# Refining a minibinder against bacterial uracil-DNA glycosylase

The starting design was a 90-residue helical minibinder modelled against a bacterial uracil-DNA glycosylase, the repair enzyme that removes uracil from DNA.

Target sequence: MPQTWSEVLSEEKSKPYFKQLLEFVDAQRAEGNIIYPPKSQVFNAISLTPFNEIKVVILGQDPYHGPNQANGLAFSVNEGIALPPSLKNIYKEIESDIGQPCGNNGDLSHWAKQGVLLLNTVLTVQHGLAHSHKNKGWETFTDRVISSLNSAPQHIVFLLWGAHAQKKAALIDQQKHTILKAPHPSPLSAHRGFLGCKHFSLANKALIKNNQSTIEWCK

Starting binder sequence: HLTEEERVAALLRAVLKLIEKGEIDVAGIFAIVKEAAKGITDPEVMDMLYTLQEQLLEMRLNPAEPKDPDAGSPDAGLSYMEVFEKFLAQ

Folding the sequences together gives this model.
């Protein structure tokens, strides 16, 4: 069983899709486009959450495209940035589910350090243009990240919010891992069942059942 | 003749112009996105529309000059492949 991200992802360096993807992003920056998140944070989700320490996976789509927002973690924004609507609804559900308010700091690095992989399926974006780096190869890379977790030594809980994330269930070994599905936390869909889904307590219950330590969702 | 995805992209461009002109507020953005949602049957395009809404709200509420987040950083001169290699080596 692989133990590190290097063991599962080092092969991607030599694959044509990955070379072409990273050349595309380099070219975008060379043309004067502003690209988020900062380079040091593009792989922040997998940097902060080691392969053999993952307990929970939450999937996002692409980084926030505004100044100083994205930090390489799905749904997370830097401290001092106003909470986006989806993150407000996430915090609202945590408070309802667990009884603790999370405040207004949107930096979810503390989840990542506890074993929550906050993975966007697309890892870069051009300023002001959501989905601008979709279908450039990031999805192939992040599908490899997701599917590699079937070989992880530990049990993992996947929180799949919305249709985009739920399509990734096909990559997940459901006999090894736990999948929890809900509508997306966006204001467009949250009242259809994200609010009331109780995923934060349910994830912790699944971890306990598998002799794993729990996540402290609010600090 | 436009696909659902092409219509969402065109909507983004139109709403961005309204934001730049100061001709749309938060309520207007919600209304346009809600109306666009009625014409969407592809769940992946619906998820795209969700992230579009958040993007447009952020730009309306927090207008700021974009700055290169890598200017002056130790990583500014690295290719994205070198950034990946640095991640693998940690």
């Amino acid at each position: 069983m692989p133990q590190t991200w290097s063991e599962v992802l080092s092969e991607e360096k030599s694959k044509p899709y990955f070379k072409q993807l990273l050349e595309f992003v380099d070219a975008q920056r060379a043309e004067g486009n502003i690209i988020y998140p900062p380079k040091s944070q593009v792989f922040n989700a997998i940097s902060l959450t080691p392969f053999n320490e993952i307990k929970v996976v939450i999937l996002g789509q692409d980084p926030y495209h505004g100044p100083n927002q994205a930090n390489g973690l799905a749904f997370s924004v830097n401290e001092g940035i106003a909470l986006p609507p989806s993150l407000k609804n996430i915090y609202k559900e945590i408070e309802s589910d667990i009884g603790q308010p999370c405040g207004n700091n949107g930096d979810l690095s503390h989840w990542a350090k506890q074993g929550v992989l906050l993975l966007n399926t697309v890892l870069t974006v051009q300023h002001g243009l959501a989905h601008s780096h979709k279908n450039k190869g990031w999805e192939t890379f992040t599908d490899r990240v997701i599917s590699s977790l079937n070989s992880a030594p530990q049990h993992i809980v996947f929180l799949l919010w919305g249709a985009h994330a739920q399509k990734k269930a096909a990559l997940i070994d459901q006999q090894k891992h736990t999948i929890l599905k809900a509508p997306h936390p966006s204001p467009l869909s949250a009242h259809r069942g994200f609010l009331g889904c109780k995923h934060f307590s349910l994830a912790n219950k699944a971890l306990i059942k598998n002799n794993q330590s729990t996540i402290e969702w609010c600090k | 003749h436009l696909t659902e995805e092409e219509r969402v992209a065109a909507l983004l461009r139109a709403v961005l112009k309204l934001i730049e002109k100061g001709e749309i507020d938060v309520a207007g953005i919600f209304a346009i996105v809600k109306e666009a949602a009625k014409g969407i049957t592809d769940p992946e395009v619906m998820d795209m529309l969700y992230t579009l809404q958040e993007q447009l709200l952020e730009m309306r509420l927090n207008p700021a000059e974009p700055k290169d987040p890598d200017a002056g950083s130790p990583d500014a001169g690295l290719s994205y492949m070198e950034v990946f290699e640095k991640f693998l080596a940690q």

The binder sat on two main patches. Its helix 3 lay among target loops bearing Q61, H65, S86, H131 and L188, making a mixture of hydrogen bonds and packing contacts. Its helix 4 pressed Y80, M81, F84, F87 and L88 against a largely hydrophobic surface that included target L9, F18, L22 and F43. The loop connecting these helices ran past target R29, P38 and K39.

All structures and outcomes here were computed, and none was tested by experiment. Each step was compared with the working design, meaning the best variant up to that point.

## Step 1: F84R

Binder F84, in helix 4, rested against target L9, K13, F18, F43 and F141. Replacing it with arginine was predicted to be neutral, and the working design stayed as it was.

The arginine lost target L9, F43 and F141, but kept K13 and F18, reached L22 and hydrogen-bonded to the K13 backbone. Its long aliphatic stem and the new bond may have compensated for the missing ring.

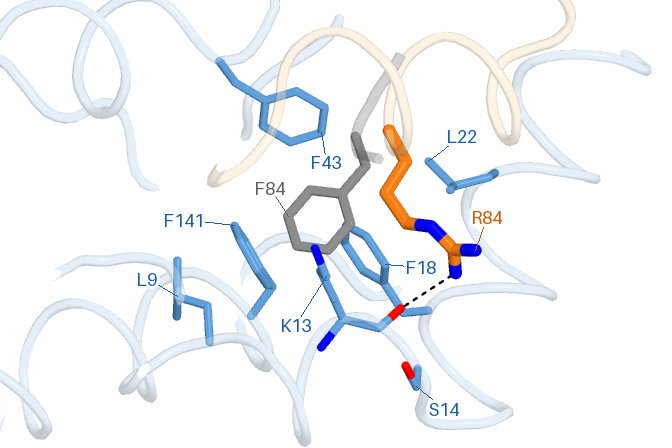
F84R near target L9, K13, F18, L22 and F43, with the old side chain in gray, the new one in orange and target residues in blue. Dashes in these pictures mark polar contacts in a single prediction; the text follows the consensus of the predictions, so the two can differ.

## Step 2: Q55K

In helix 3, binder Q55 hydrogen-bonded to target H65 and to the backbone of G128 and A130. The change to lysine was predicted to be neutral and was not kept.

Lysine still touched target H65, but now formed a salt bridge with D62 and bonded to the backbone of D62 and P63. One polar network had apparently been traded for another of similar value.

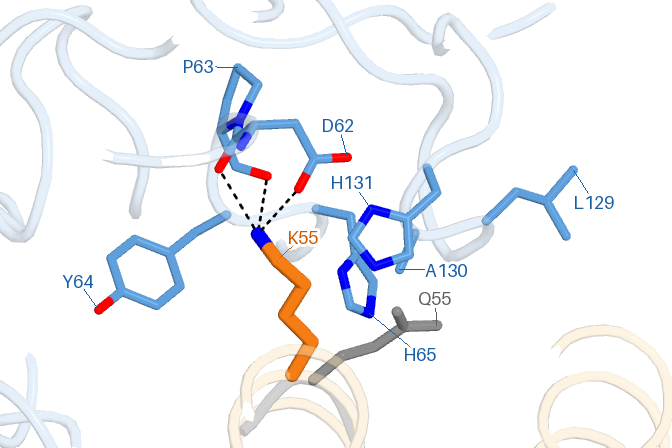
Q55K among target D62, P63, H65 and A130.

## Step 3: P69V

Binder P69, in the connecting loop, lay against target Y36 and P38. With valine in its place the prediction was neutral, so proline remained.

Valine met the same target residues, suggesting that a small nonpolar side chain sufficed without proline's rigid ring.

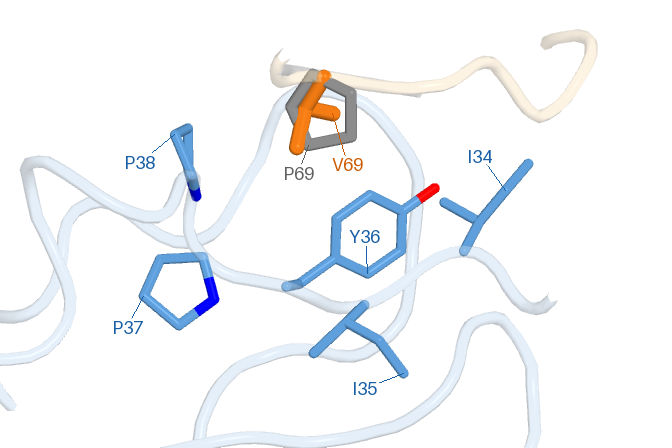
P69V beside target Y36, P37 and P38.

## Step 4: M59I

Isoleucine replaced binder M59, a helix 3 residue that touched target H65 and G128. The predicted effect was neutral, and methionine was retained.

The branched side chain kept target H65 but no longer reached G128, a contact that probably contributed little.

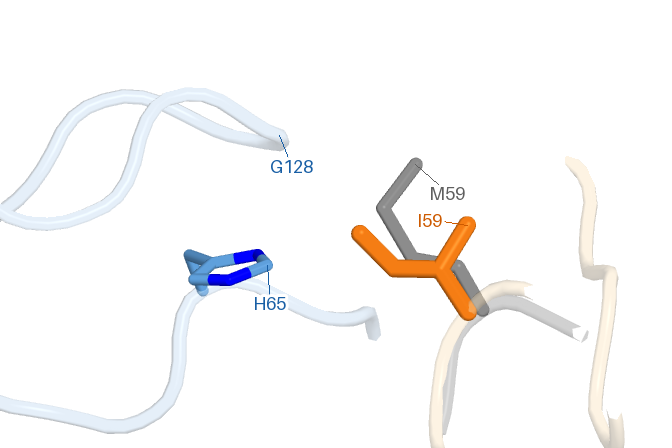
M59I with target H65 and G128.

## Step 5: E54D

Binder E54, in helix 3, leaned on target P85 and S86 and hydrogen-bonded to both the side chain and backbone of S86. Shortening it to aspartate was predicted to be strongly beneficial, and this variant became the working design.

Aspartate preserved those interactions and added target P84. In helix 1, binder L12 gained contact with target L129 and A130, and binder L16 reached target G128, which binder M59 released. The shorter acid may have let the binder settle closer while still satisfying the serine.

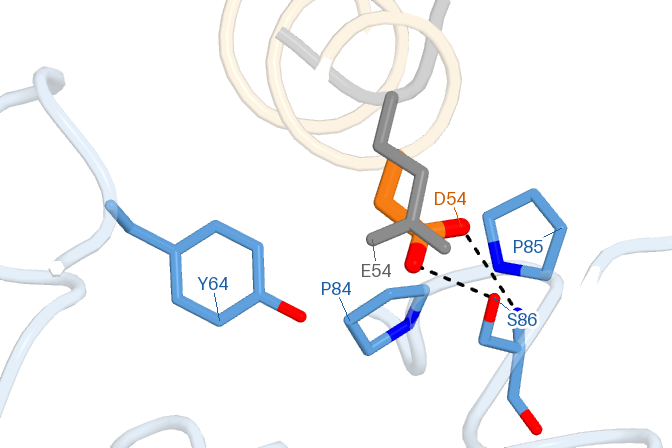
E54D next to target Y64, P84, P85 and S86.

## Step 6: D70R

In the connecting loop, binder D70 formed a salt bridge with target R29, touched P38 and K39, and hydrogen-bonded to the K39 backbone. Reversing its charge with arginine was predicted to be deleterious, so aspartate stayed.

Arginine made no lasting contact with the target, and packing shifted elsewhere in the interface. A positive side chain was probably unwelcome between target R29 and K39, and it could not replace aspartate as a hydrogen-bond acceptor.

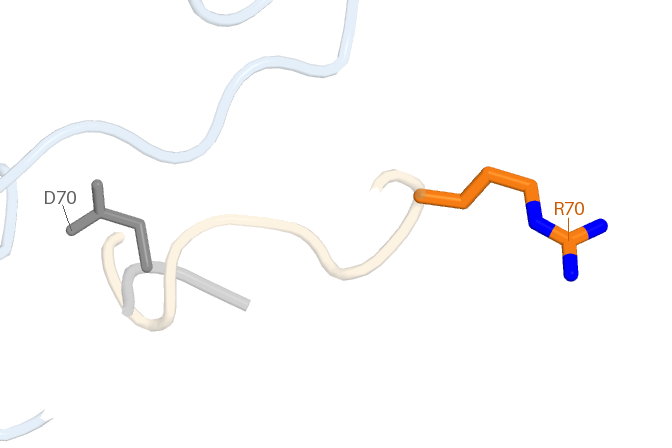
D70R, with the previous binder superimposed on the new pose and no target residue near enough to be drawn.

## Step 7: S79A

Binder S79, just before helix 4, only grazed target D26. Removing its hydroxyl was predicted to be neutral, and the alanine was not carried forward.

Alanine was just as peripheral to target D26, which suggested that the hydroxyl did little at the interface.

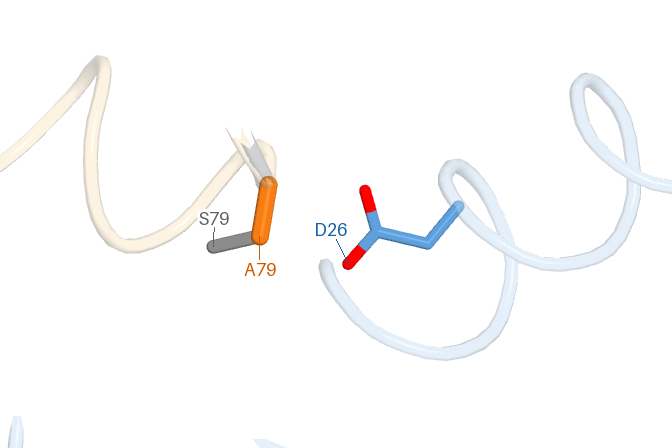
S79A near target D26.

## Step 8: E58A

In the working design, binder E58 of helix 3 lay against target Y64 and P84, while its backbone hydrogen-bonded to Q69. Truncation to alanine was predicted to be beneficial, and the change joined E54D.

Alanine kept target Y64 and the bond to Q69 but gave up P84. Hydrogen bonds also rearranged along the helix: binder T51 switched from target H131 to Q61, binder Q53 gained target S186, and binder Q55 lost its bond to target H65. The benefit may have come from taking a charge away from the aromatic and proline rings, where it would be poorly solvated.

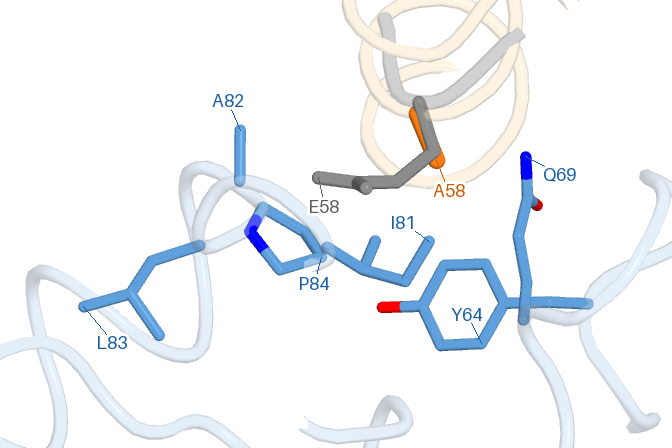
E58A among target Y64, Q69, A82 and P84.

## Step 9: V83I

Binder V83, in helix 4, contacted target K39 and F43. Enlarging it to isoleucine gave a neutral prediction and left the working design unchanged.

Isoleucine had the same partners, so its extra carbon seemed to find little more to cover.

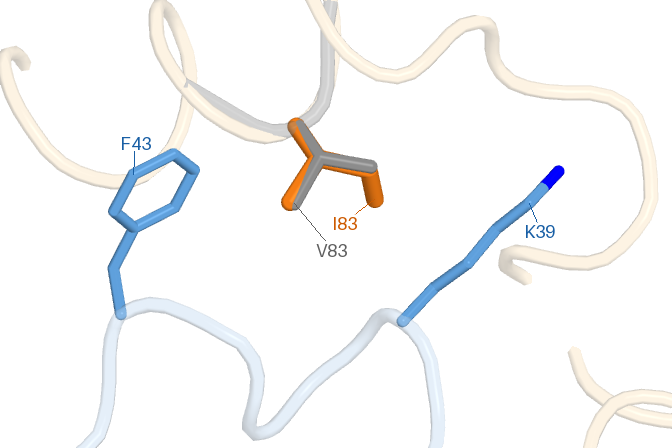
V83I beside target K39 and F43.

## Step 10: E5K

Lysine replaced binder E5, a helix 1 residue that formed a salt bridge with target K134. This charge reversal was predicted to be neutral, and glutamate was kept.

The lysine had no persistent target partner. Exposed salt bridges often contribute little because water competes for both charges, which may explain why this one was dispensable.

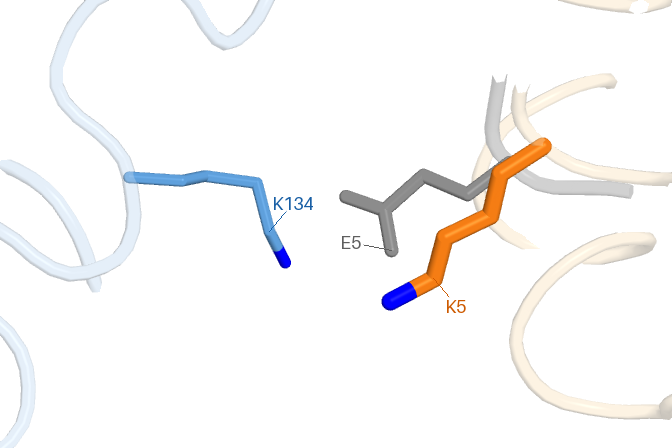
E5K with target K134.

## Step 11: L12N

Binder L12, in helix 1, rested on target L129 and A130. An asparagine here was predicted to be beneficial and entered the working design alongside E54D and E58A.

Asparagine lost target L129 but kept A130, and it hydrogen-bonded to H65 and the G128 backbone. The backbone of binder M48 also gained bonds to target Q61 and H131. A small amide probably suited these loops because it could satisfy polar groups that leucine could not.

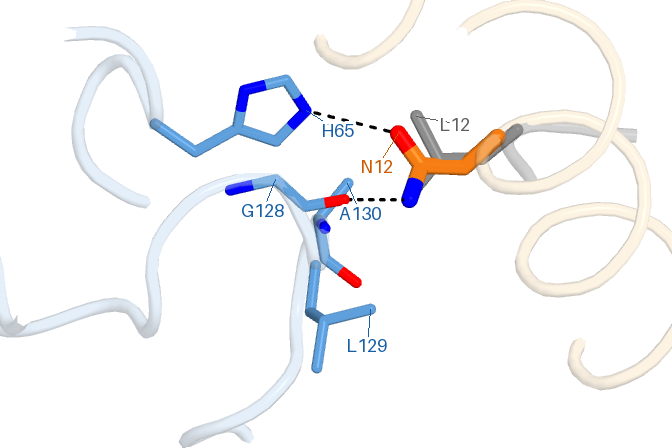
L12N near target H65, G128, L129 and A130.

## Step 12: S79T

Binder S79, still at the fringe of target D26, was changed to threonine. The outcome was predicted to be neutral, and serine stayed.

Threonine scarcely reached target D26 either, so the added methyl group apparently had nothing to engage.

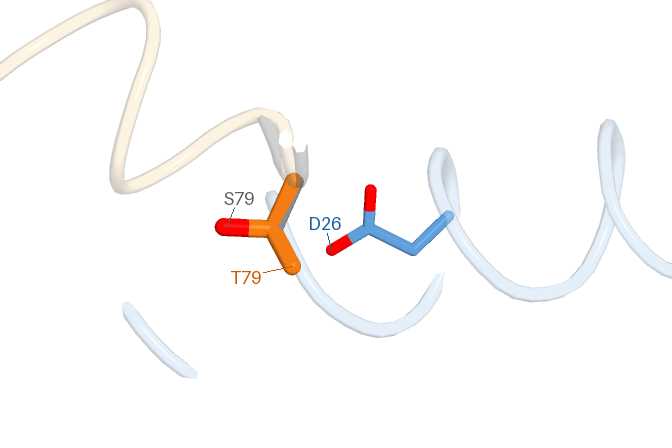
S79T beside target D26.

## Step 13: A58L

Binder A58 touched target Y64 and bonded through its backbone to Q69. Leucine was predicted to be neutral at this position and was not adopted.

It packed against target Y64, Q69 and P84, but the backbone bond disappeared, perhaps offsetting the added contact. Since leucine matched alanine, the drawback of the original glutamate was more likely its charge than its size.

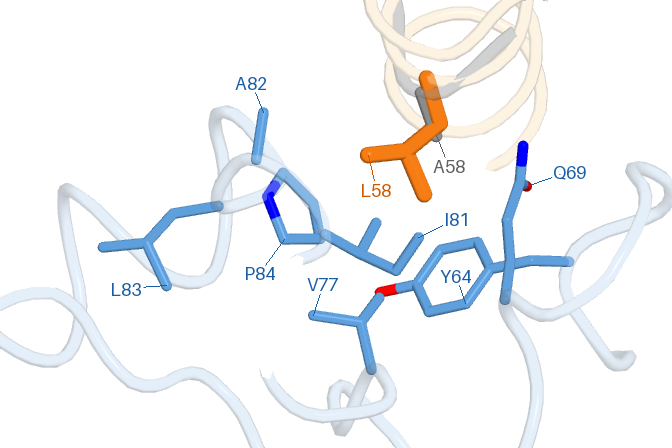
A58L among target Y64, Q69, I81 and P84.

## Step 14: A76Q

In the connecting loop, binder A76 hydrogen-bonded to target K39 through its backbone. For glutamine the predicted effect was neutral, so alanine remained.

The bond persisted and no contact was added, as might be expected of an interaction that did not involve the side chain.

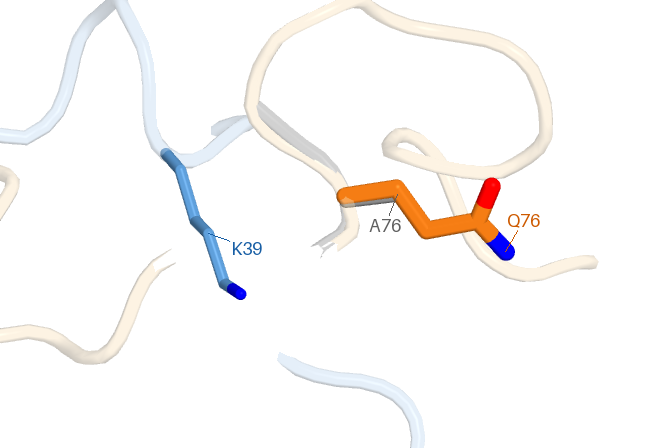
A76Q next to target K39.

## Step 15: F84L

Binder F84, still seated against target L9, K13, F18, F43 and F141, was changed to leucine. This was predicted to be neutral, and the working design kept phenylalanine.

Leucine retained only target F18 and F43. Binder M81 and V83 also lost some packing, while binder L88 gained target W5. The contacts did not explain why these losses cost so little, though arginine had been tolerated here too.

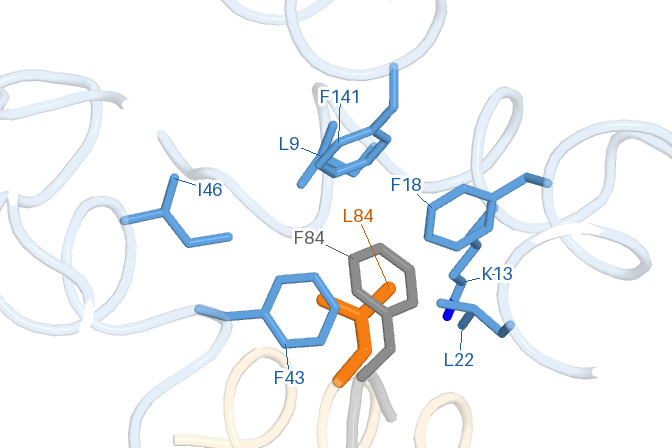
F84L among target L9, K13, F18, F43 and F141.

## Step 16: S79F

Phenylalanine replaced binder S79, which made only glancing contact with target D26. The change was predicted to be neutral and was set aside.

The ring did pack against target D26, but an aromatic group probably gained little from an acidic neighbour. Serine, alanine, threonine and phenylalanine had all fared about equally here.

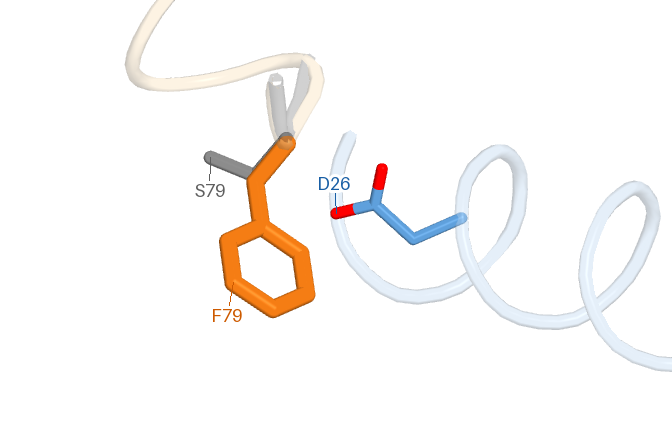
S79F with target D26.

## The final design

The best design combined E54D, E58A and L12N, which together were predicted to be strongly beneficial relative to the start. Its interface was modelled with confidence.

Final binder sequence: HLTEEERVAALNRAVLKLIEKGEIDVAGIFAIVKEAAKGITDPEVMDMLYTLQDQLLAMRLNPAEPKDPDAGSPDAGLSYMEVFEKFLAQ

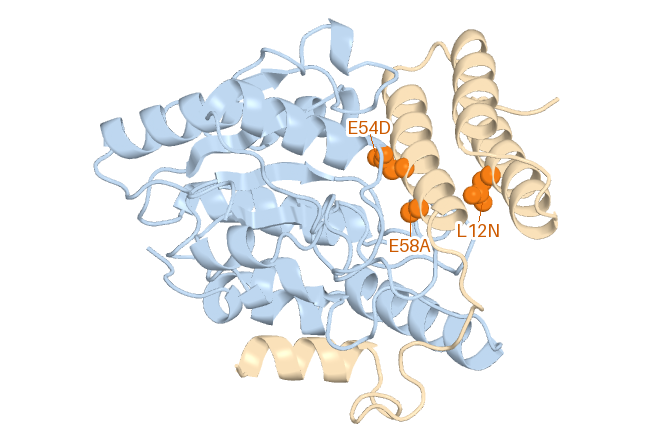
The whole final complex, with the target in pale blue, the binder in pale orange and the changed side chains N12, D54 and A58 as orange spheres.

## What this target wants from a binder

The predictions favored short, well-placed polar side chains against the target's loops. Binder position 54 did much better with aspartate than glutamate facing target S86, and position 12 preferred asparagine to leucine beside target H65 and G128. At binder position 58, next to target Y64, they favored a nonpolar residue, with alanine and leucine serving about equally. In the connecting loop, they favored keeping an acid at position 70 to meet target R29 and K39.

Much of the remaining modelled interface ran through binder D47, Y50, T51 and Q55 in helix 3, and through the large aromatic and aliphatic residues Y80, M81, F84, F87 and L88 in helix 4. Of these, only positions 55 and 84 were varied, and both accepted the replacements tried, so the roles of the others rested on contacts alone.

The predictions argued against arginine at binder position 70 and glutamate at 54 or 58. They offered no reward for extra bulk at 58, 76, 79 or 83, and generally favored matching the length and polarity of a side chain to its site over simply covering more of the target.